Researcher: The target is a zinc-binding domain-containing protein from Sphingosinicellaceae: MPERKFPDTWVHQHRVHDAGLLGYTVELTCPGCGRVRGFDPYALWWLFEQRGWDDRLKHVPRRFRCTPCYIARRRVVRPTLRITNDPATDDTLKRPDALTWKKSVKRRQT

The starting nanobody is: QVQLQESGGGLVQAGGSLRLSCAASGRTDSIVSVGWFRQAPGKEREFVAAISWRGSSTNYADSVKGRFTISRDNAKNTVYLQMNSLKPEDTAVYYCAALSFRNRAGYYAYWGQGTQVTVSS

In silico complex, binder last:
């Protein structure tokens, strides 16, 4: 059964950093094979920060491809994205330390 | 670690309003966000609204958008849920819950004891 999700309009208006402010998981799903990766928002934000990438959620999928689909079929398959309250499951990315995160929140306050 | 205490529940007629409070104590500097959840008898607990502890990010369940407003007062370490235009289907025990940076995303480690909201027609 699907978990509670945010509507598509929230995703189009928000950033990975906003998912971090609320503590939500960024879930990427391969439409080709169904592979699911639940990313920790702090770790995902930190990856984008270190790479200098725009962290608007609508732009996140273009930075990924499904590796199994590429290996099996030589197809570049971009994931779909949703935001969930489910615990993150991906362990391939490292979080920033808490001070780095806190500073990022302070920088974005106006 | 973090303790949460809800208040403000009660009995109200349909169309009425209530304001719930969630007072946080303990290691409140570790809080990332606070959410309100509710559970009616025989139903699963459902998300109502959430607010970031810092910054200005909020989120609402579709069923409460336009009627409920979540806010916070950092000086008092308190989160509020203003509930307007209440309906009988809003009847539930309301819980506040906190997520800490020390916990993985989506894991609300700290919960209040709940406050009953009953909306009569």
């Amino acid at each position: 059964m699907p978990e509670r999700k945010f509507p598509d309009t929230w995703v189009h208006q928000h950033r990975v950093h906003d998912a971090g402010l609320l503590g939500y998981t960024v879930e990427l799903t391969c439409p080709g094979c169904g592979r699911v990766r639940g990313f920790d928002p702090y770790a995902l934000w930190w990856l984008f920060e270190q790479r200098g990438w725009d962290d608007r959620l609508k732009h996140v999928p273009r930075r990924f491809r499904c590796t199994p689909c590429y290996i099996a079929r030589r197809r570049v398959v971009r994931p779909t994205l949703r935001i969930t309250n489910d615990p993150a499951t991906d362990d391939t990315l490292k979080r920033p330390d808490a001070l780095t995160w806190k500073k990022s929140v302070k920088r974005r306050q106006t | 670690q973090v303790q949460l205490q809800e208040s403000g529940g009660g009995l109200v007629q349909a169309g009425g309003s209530l304001r719930l409070s969630c007072a946080a104590s303990g290691r409140t500097d570790s809080i990332v966000s606070v959410g309100w959840f509710r559970q009616a008898p025989g139903k699963e607990r459902e998300f109502v609204a959430a607010i970031s502890w810092r910054g200005s990010s909020t989120n609402y369940a579709d069923s409460v958008k336009g009627r409920f407003t979540i806010s916070r007062d950092n000086a008092k370490n308190t989160v509020y849920l203003q509930m307007n235009s209440l309906k009988p289907e809003d009847t539930a025990v309301y819980y506040c819950a906190a997520l800490s940076f020390r916990n993985r995303a989506g894991y609300y480690a700290y919960w209040g004891q709940g406050t009953q909201v009953t909306v009569s027609s």

How does it sit?

Modeller: These structures and binding effects are model predictions, and experiments might show something different. With each chain numbered sequentially, the binder's CDR1 and CDR2 meet target Leu21, Leu22 and Tyr24. CDR3 runs across target Gly23, Pro41 and Tyr42, reaching Pro87, Arg95 and Trp101, while the framework touches target Arg4.

Researcher: What does Phe101Val do in the binder's CDR3?

Modeller: The phenylalanine rests against target Tyr42, Asp97, Ala98 and Trp101, and its backbone hydrogen-bonds to Arg95. With valine, predicted binding is much weaker. No reliable pose emerges, but valine is probably too small to replace the ring.

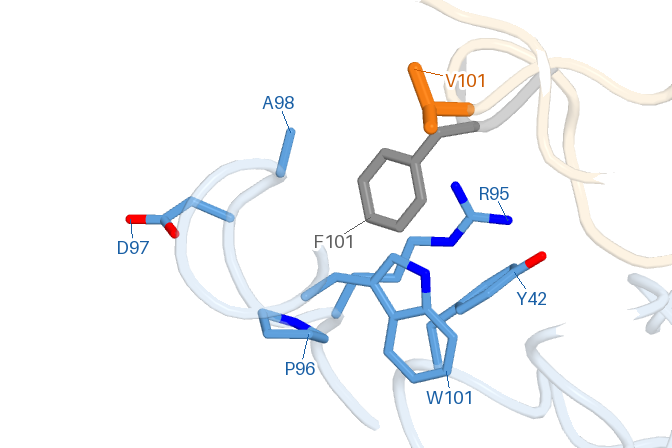
Phe101Val overlaid on the baseline pose, with the old side chain gray, the new one orange and target residues, including Tyr42 and Trp101, blue. In every panel, a dashed line is a polar contact in that particular model; the text follows the consensus of the predictions, so the two can differ.

Researcher: And Ser52Phe in CDR2?

Modeller: The serine lies against target Leu21. This design is expected to be a far weaker binder. Its placement is uncertain; there may be no room for a ring.

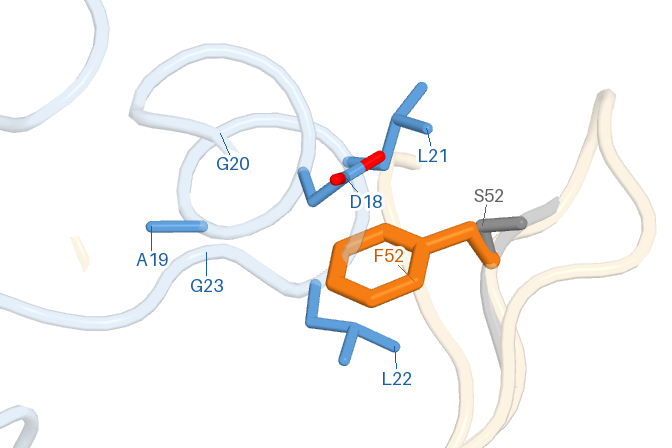
Ser52Phe overlaid on the baseline pose, near target Leu21 and Leu22.

Researcher: What about Gly106Ser in CDR3?

Modeller: The glycine shares a backbone hydrogen bond with target Gly23. Serine is predicted to be tolerated, and the baseline stays. It keeps that bond and adds others to target Thr25 and Thr84, but binder Asn59 loses its bond to target Tyr24, possibly offsetting the gain.

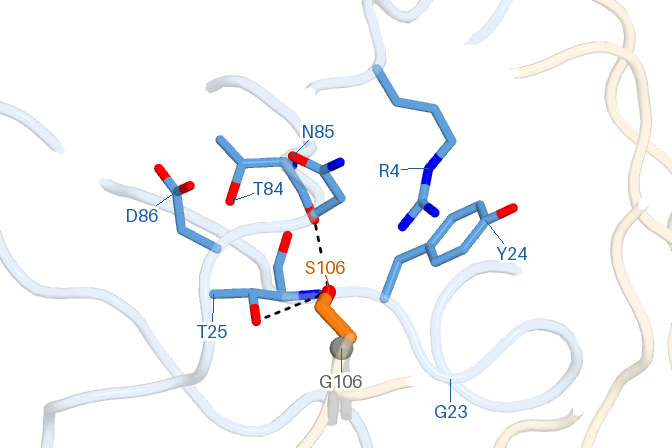
Gly106Ser with target Gly23, Thr25 and Thr84.

Researcher: How does Gly55Leu fare in CDR2?

Modeller: The glycine only grazes target Val105 and Gln109. Predicted binding is stronger with leucine, so this becomes the baseline. Leucine nestles against target Leu21, Val105, Arg108 and Gln109, probably burying nonpolar surface that glycine leaves open. The backbone of binder Ala105 also gains a hydrogen bond to target Asp40.

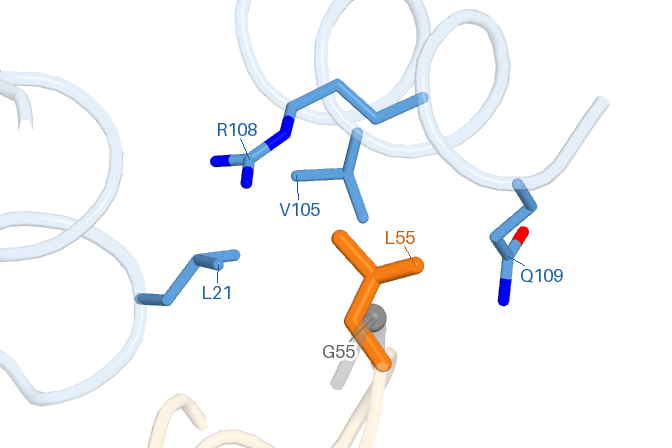
Gly55Leu with target Leu21, Val105, Arg108 and Gln109.

Researcher: What happens with Phe101Ala?

Modeller: This removes the CDR3 ring lying against target Tyr42 and Trp101, and is predicted to be severely damaging. The design has no dependable pose. As with valine, a small side chain seems unable to cover this aromatic patch.

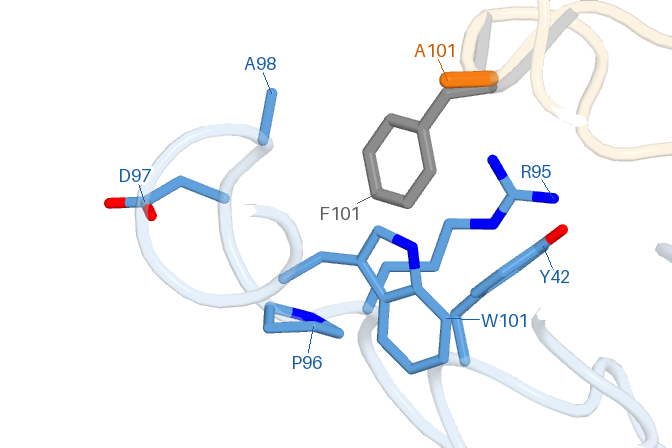
Phe101Ala overlaid on the baseline pose, near target Tyr42 and Trp101.

Researcher: And Ala105Lys, further along CDR3?

Modeller: The alanine sits against target Asp40 and Pro41, with backbone hydrogen bonds to Asp40 and Ala88. Lysine makes predicted binding much weaker. The pose is unresolved, but crowding may outweigh any attraction to the aspartate.

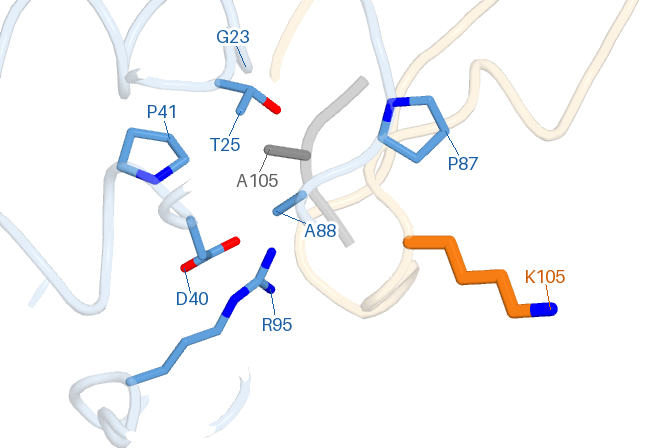
Ala105Lys overlaid on the baseline pose, near target Asp40, Pro41 and Ala88.

Researcher: What does Ser33Ile do in CDR1?

Modeller: The serine touches target Leu22 and hydrogen-bonds to its backbone. The design is expected to be a much weaker binder. Isoleucine still touches Leu22 but cannot make that bond, and contacts elsewhere with target Val105, Gly23 and Pro87 are lost. A small hydroxyl side chain probably helps seat the loops.

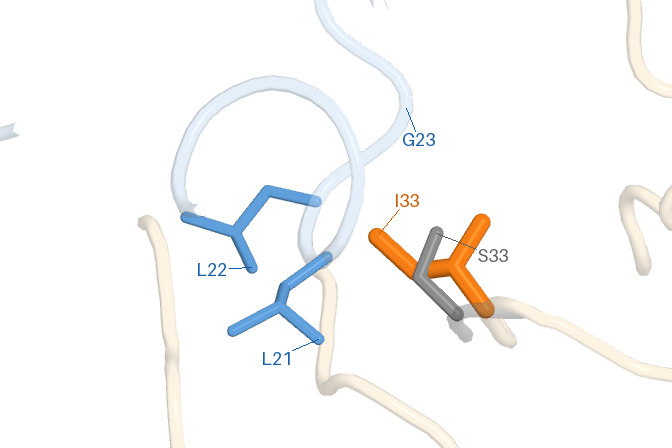
Ser33Ile with target Leu21, Leu22 and Gly23.

Researcher: How about Tyr108Gln in CDR3?

Modeller: The tyrosine only brushes target Leu22 and Tyr24. Glutamine is predicted to be highly damaging, and no trustworthy pose results. Such light contacts don't explain this; perhaps the ring supports the loop's shape.

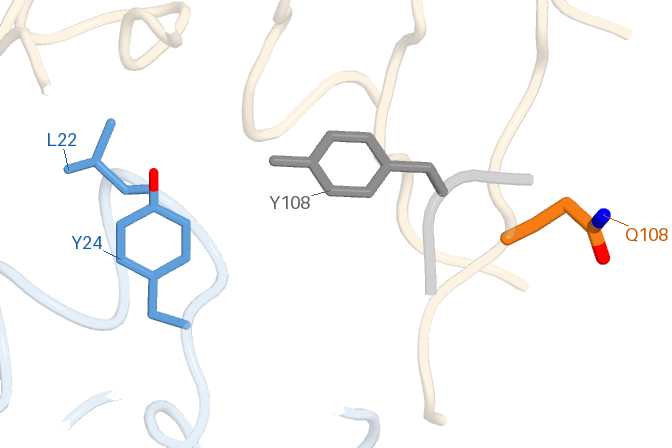
Tyr108Gln overlaid on the baseline pose, near target Leu22 and Tyr24.

Researcher: And Ser57Val in CDR2?

Modeller: In the baseline, this serine makes only faint contact with target Leu21 and Leu22. Predicted binding is much stronger, and the mutation is carried forward alongside Gly55Leu. Valine presses against target Asp18 and Leu22, while binder Thr58 and Asn59 gain contacts with target Trp10. Better nonpolar packing seems to outweigh binder Ala105 losing its hydrogen bonds to target Asp40 and Ala88.

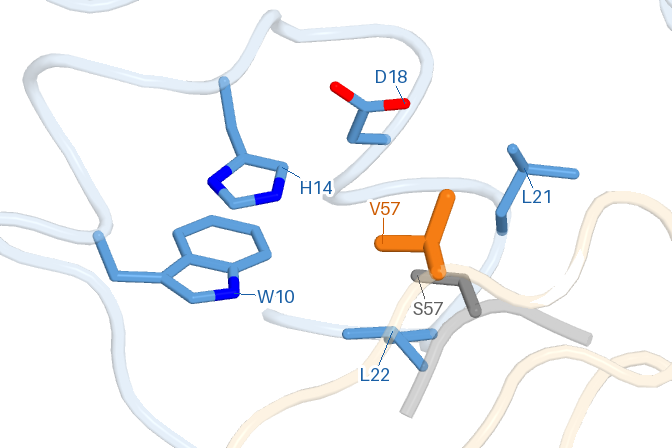
Ser57Val with target Trp10, Asp18 and Leu22.

Researcher: What comes of Gly106Tyr?

Modeller: This CDR3 glycine still bonds to the backbone of target Gly23. Predicted binding is about the same, so glycine stays. Tyrosine lies against target Gly23, Pro41 and Tyr42, but the pose shifts, the backbone bond goes and binder Phe101 trades target Tyr42 for Arg95. Gains and losses may cancel.

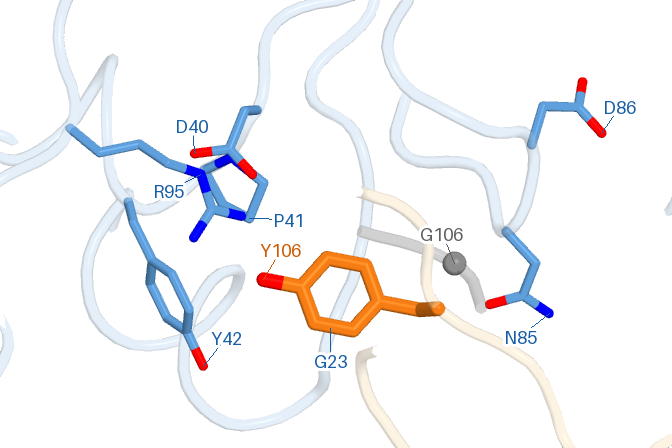
Gly106Tyr with target Gly23, Pro41 and Tyr42.

Researcher: What about reversing a CDR3 charge with Arg102Glu?

Modeller: The arginine scarcely reaches target Arg95. Glutamate is predicted to be tolerated, without displacing the baseline. It hardly touches Arg95 either, which may be why the opposite charge brings no benefit.

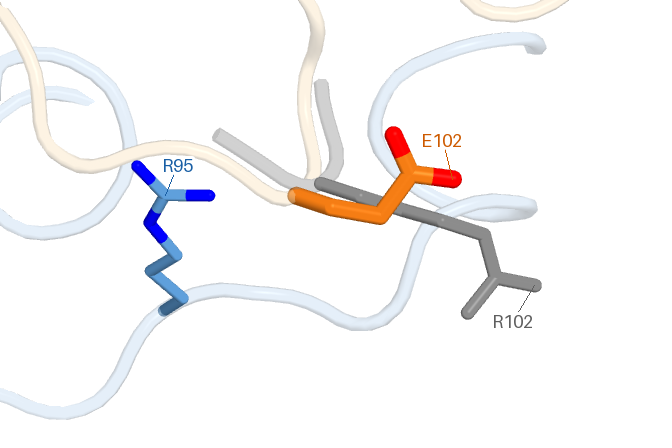
Arg102Glu with target Arg95.

Researcher: And Arg102Gln?

Modeller: This neutralizes the same arginine at the fringe of target Arg95. Predicted binding is essentially unchanged, and the baseline holds. Glutamine's contact is also marginal, suggesting that charge matters little here.

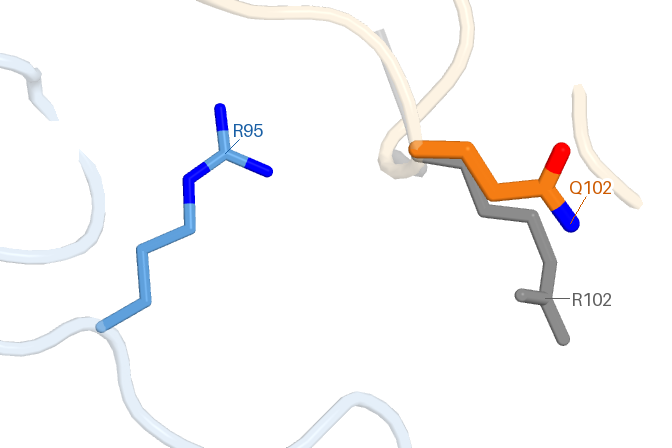
Arg102Gln with target Arg95.

Researcher: How does Leu55Pro fare in CDR2?

Modeller: The baseline leucine contacts target Leu21, Arg108 and Gln109. With proline, the design is expected to be a far weaker binder. Only Leu21 remains in contact, and binder Arg54 loses target Val105. Proline probably lacks the reach and may distort the loop.

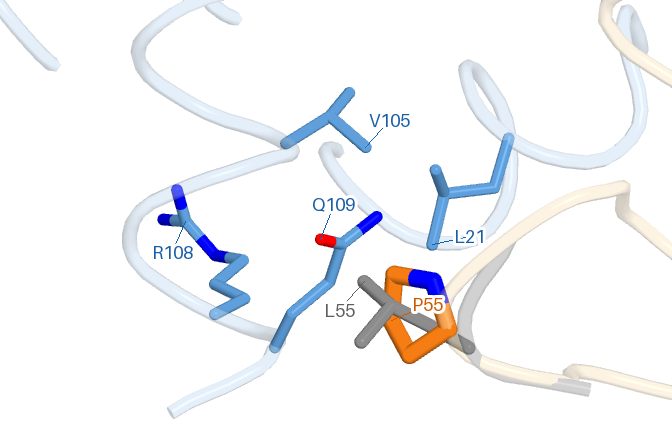
Leu55Pro with target Leu21, Val105, Arg108 and Gln109.

Researcher: And Val57Asp, in the same loop?

Modeller: The valine rests on target Asp18 and Leu22. Aspartate is predicted to be very damaging. There is no reliable pose to inspect, but a negative charge would plausibly repel Asp18 and suit the leucine poorly.

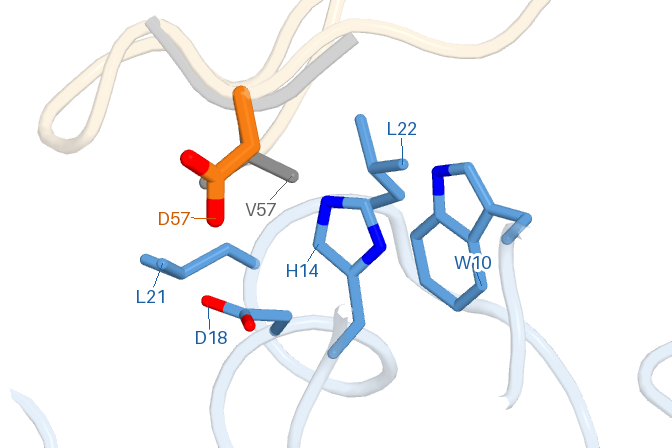
Val57Asp overlaid on the baseline pose, near target Asp18 and Leu22.

Researcher: What does Leu99Lys do in CDR3?

Modeller: The leucine lies against target Gly23. Lysine is predicted to be advantageous and joins the baseline. It keeps that contact and hydrogen-bonds to target Asn85 and the backbone of Leu22 and Gly23, so its flexible chain likely delivers an amine to oxygens that leucine cannot bond with. Binder Ala105 regains target Asp40 and Ala88, and binder Tyr108 meets Asn85.

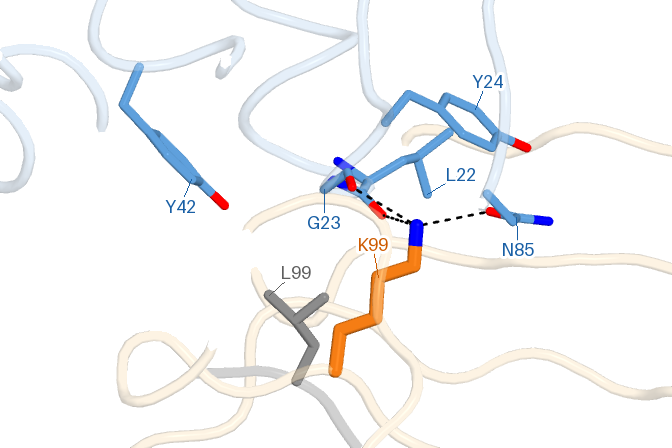
Leu99Lys with target Leu22, Gly23 and Asn85.

Researcher: What about Tyr107Glu?

Modeller: This CDR3 tyrosine just skims target Asn85. Predicted binding hardly changes, so tyrosine is retained. Glutamate rests against target Pro87, apparently too minor a contact to matter.

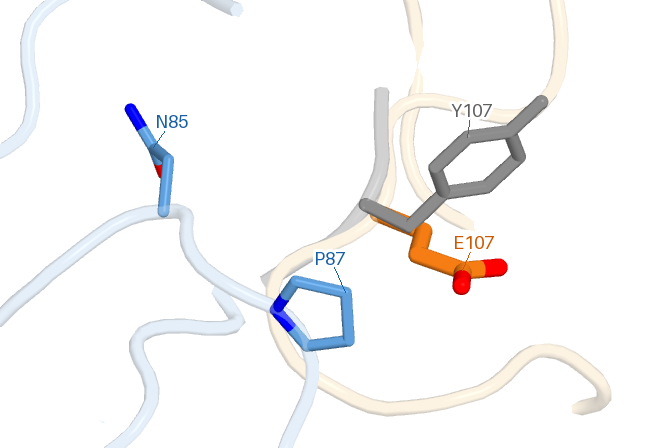
Tyr107Glu with target Asn85 and Pro87.

Researcher: And Lys99Tyr?

Modeller: The CDR3 lysine bonds to target Leu22, Gly23 and Asn85. With tyrosine, predicted binding is weaker. The new side chain touches target Gly23 and Tyr42 and bonds to Arg95, which probably fails to compensate for lysine's lost hydrogen bonds. Binder Tyr108 also loses target Asn85.

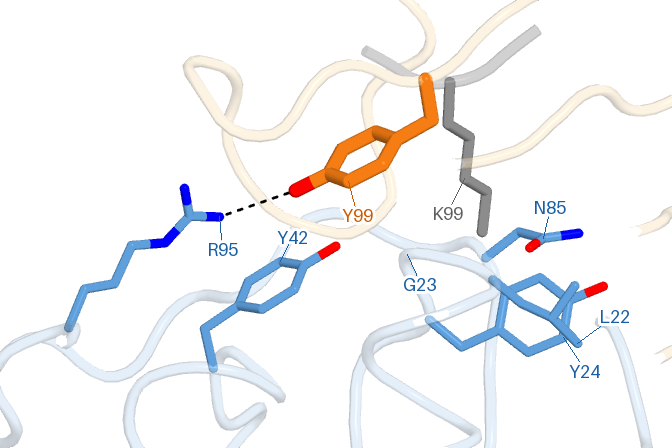
Lys99Tyr with target Gly23, Tyr42, Asn85 and Arg95.

Researcher: Which design is best overall?

Modeller: Gly55Leu/Ser57Val/Leu99Lys, which has a confidently modelled interface and is expected to be a much stronger binder than the start: QVQLQESGGGLVQAGGSLRLSCAASGRTDSIVSVGWFRQAPGKEREFVAAISWRLSVTNYADSVKGRFTISRDNAKNTVYLQMNSLKPEDTAVYYCAAKSFRNRAGYYAYWGQGTQVTVSS

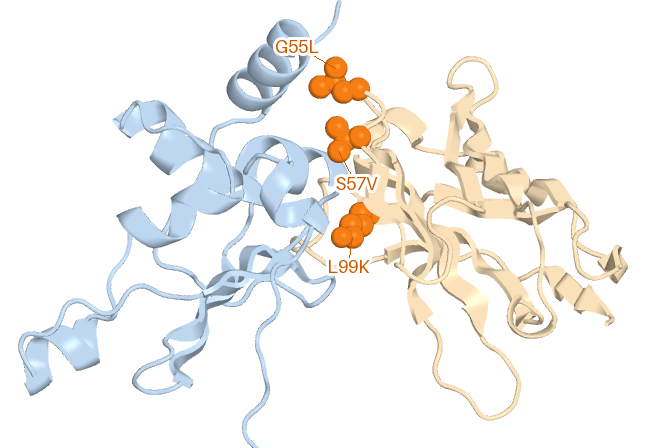
The whole final complex, with the target pale blue, the binder pale orange and the Gly55Leu/Ser57Val/Leu99Lys side chains as orange spheres.

Researcher: What does this target want from a binder?

Modeller: The predictions favor nonpolar CDR2 side chains around target Leu21 and Leu22: a leucine at binder position 55 that also reaches target Val105 and Arg108, and a valine at binder position 57. The target backbone at Leu22 and Gly23 appears to suit hydrogen-bond donors, supplied by binder Ser33 and Lys99. Binder Phe101 provides a large ring against target Tyr42 and Trp101.

On the binder, the predictions also favor keeping Ser52 and Ala105 small and retaining Tyr108, while positions 102, 106 and 107 accept the mutations tried without gain. They argue against shrinking Phe101, and against isoleucine at 33, proline at 55, aspartate at 57 or tyrosine in place of Lys99.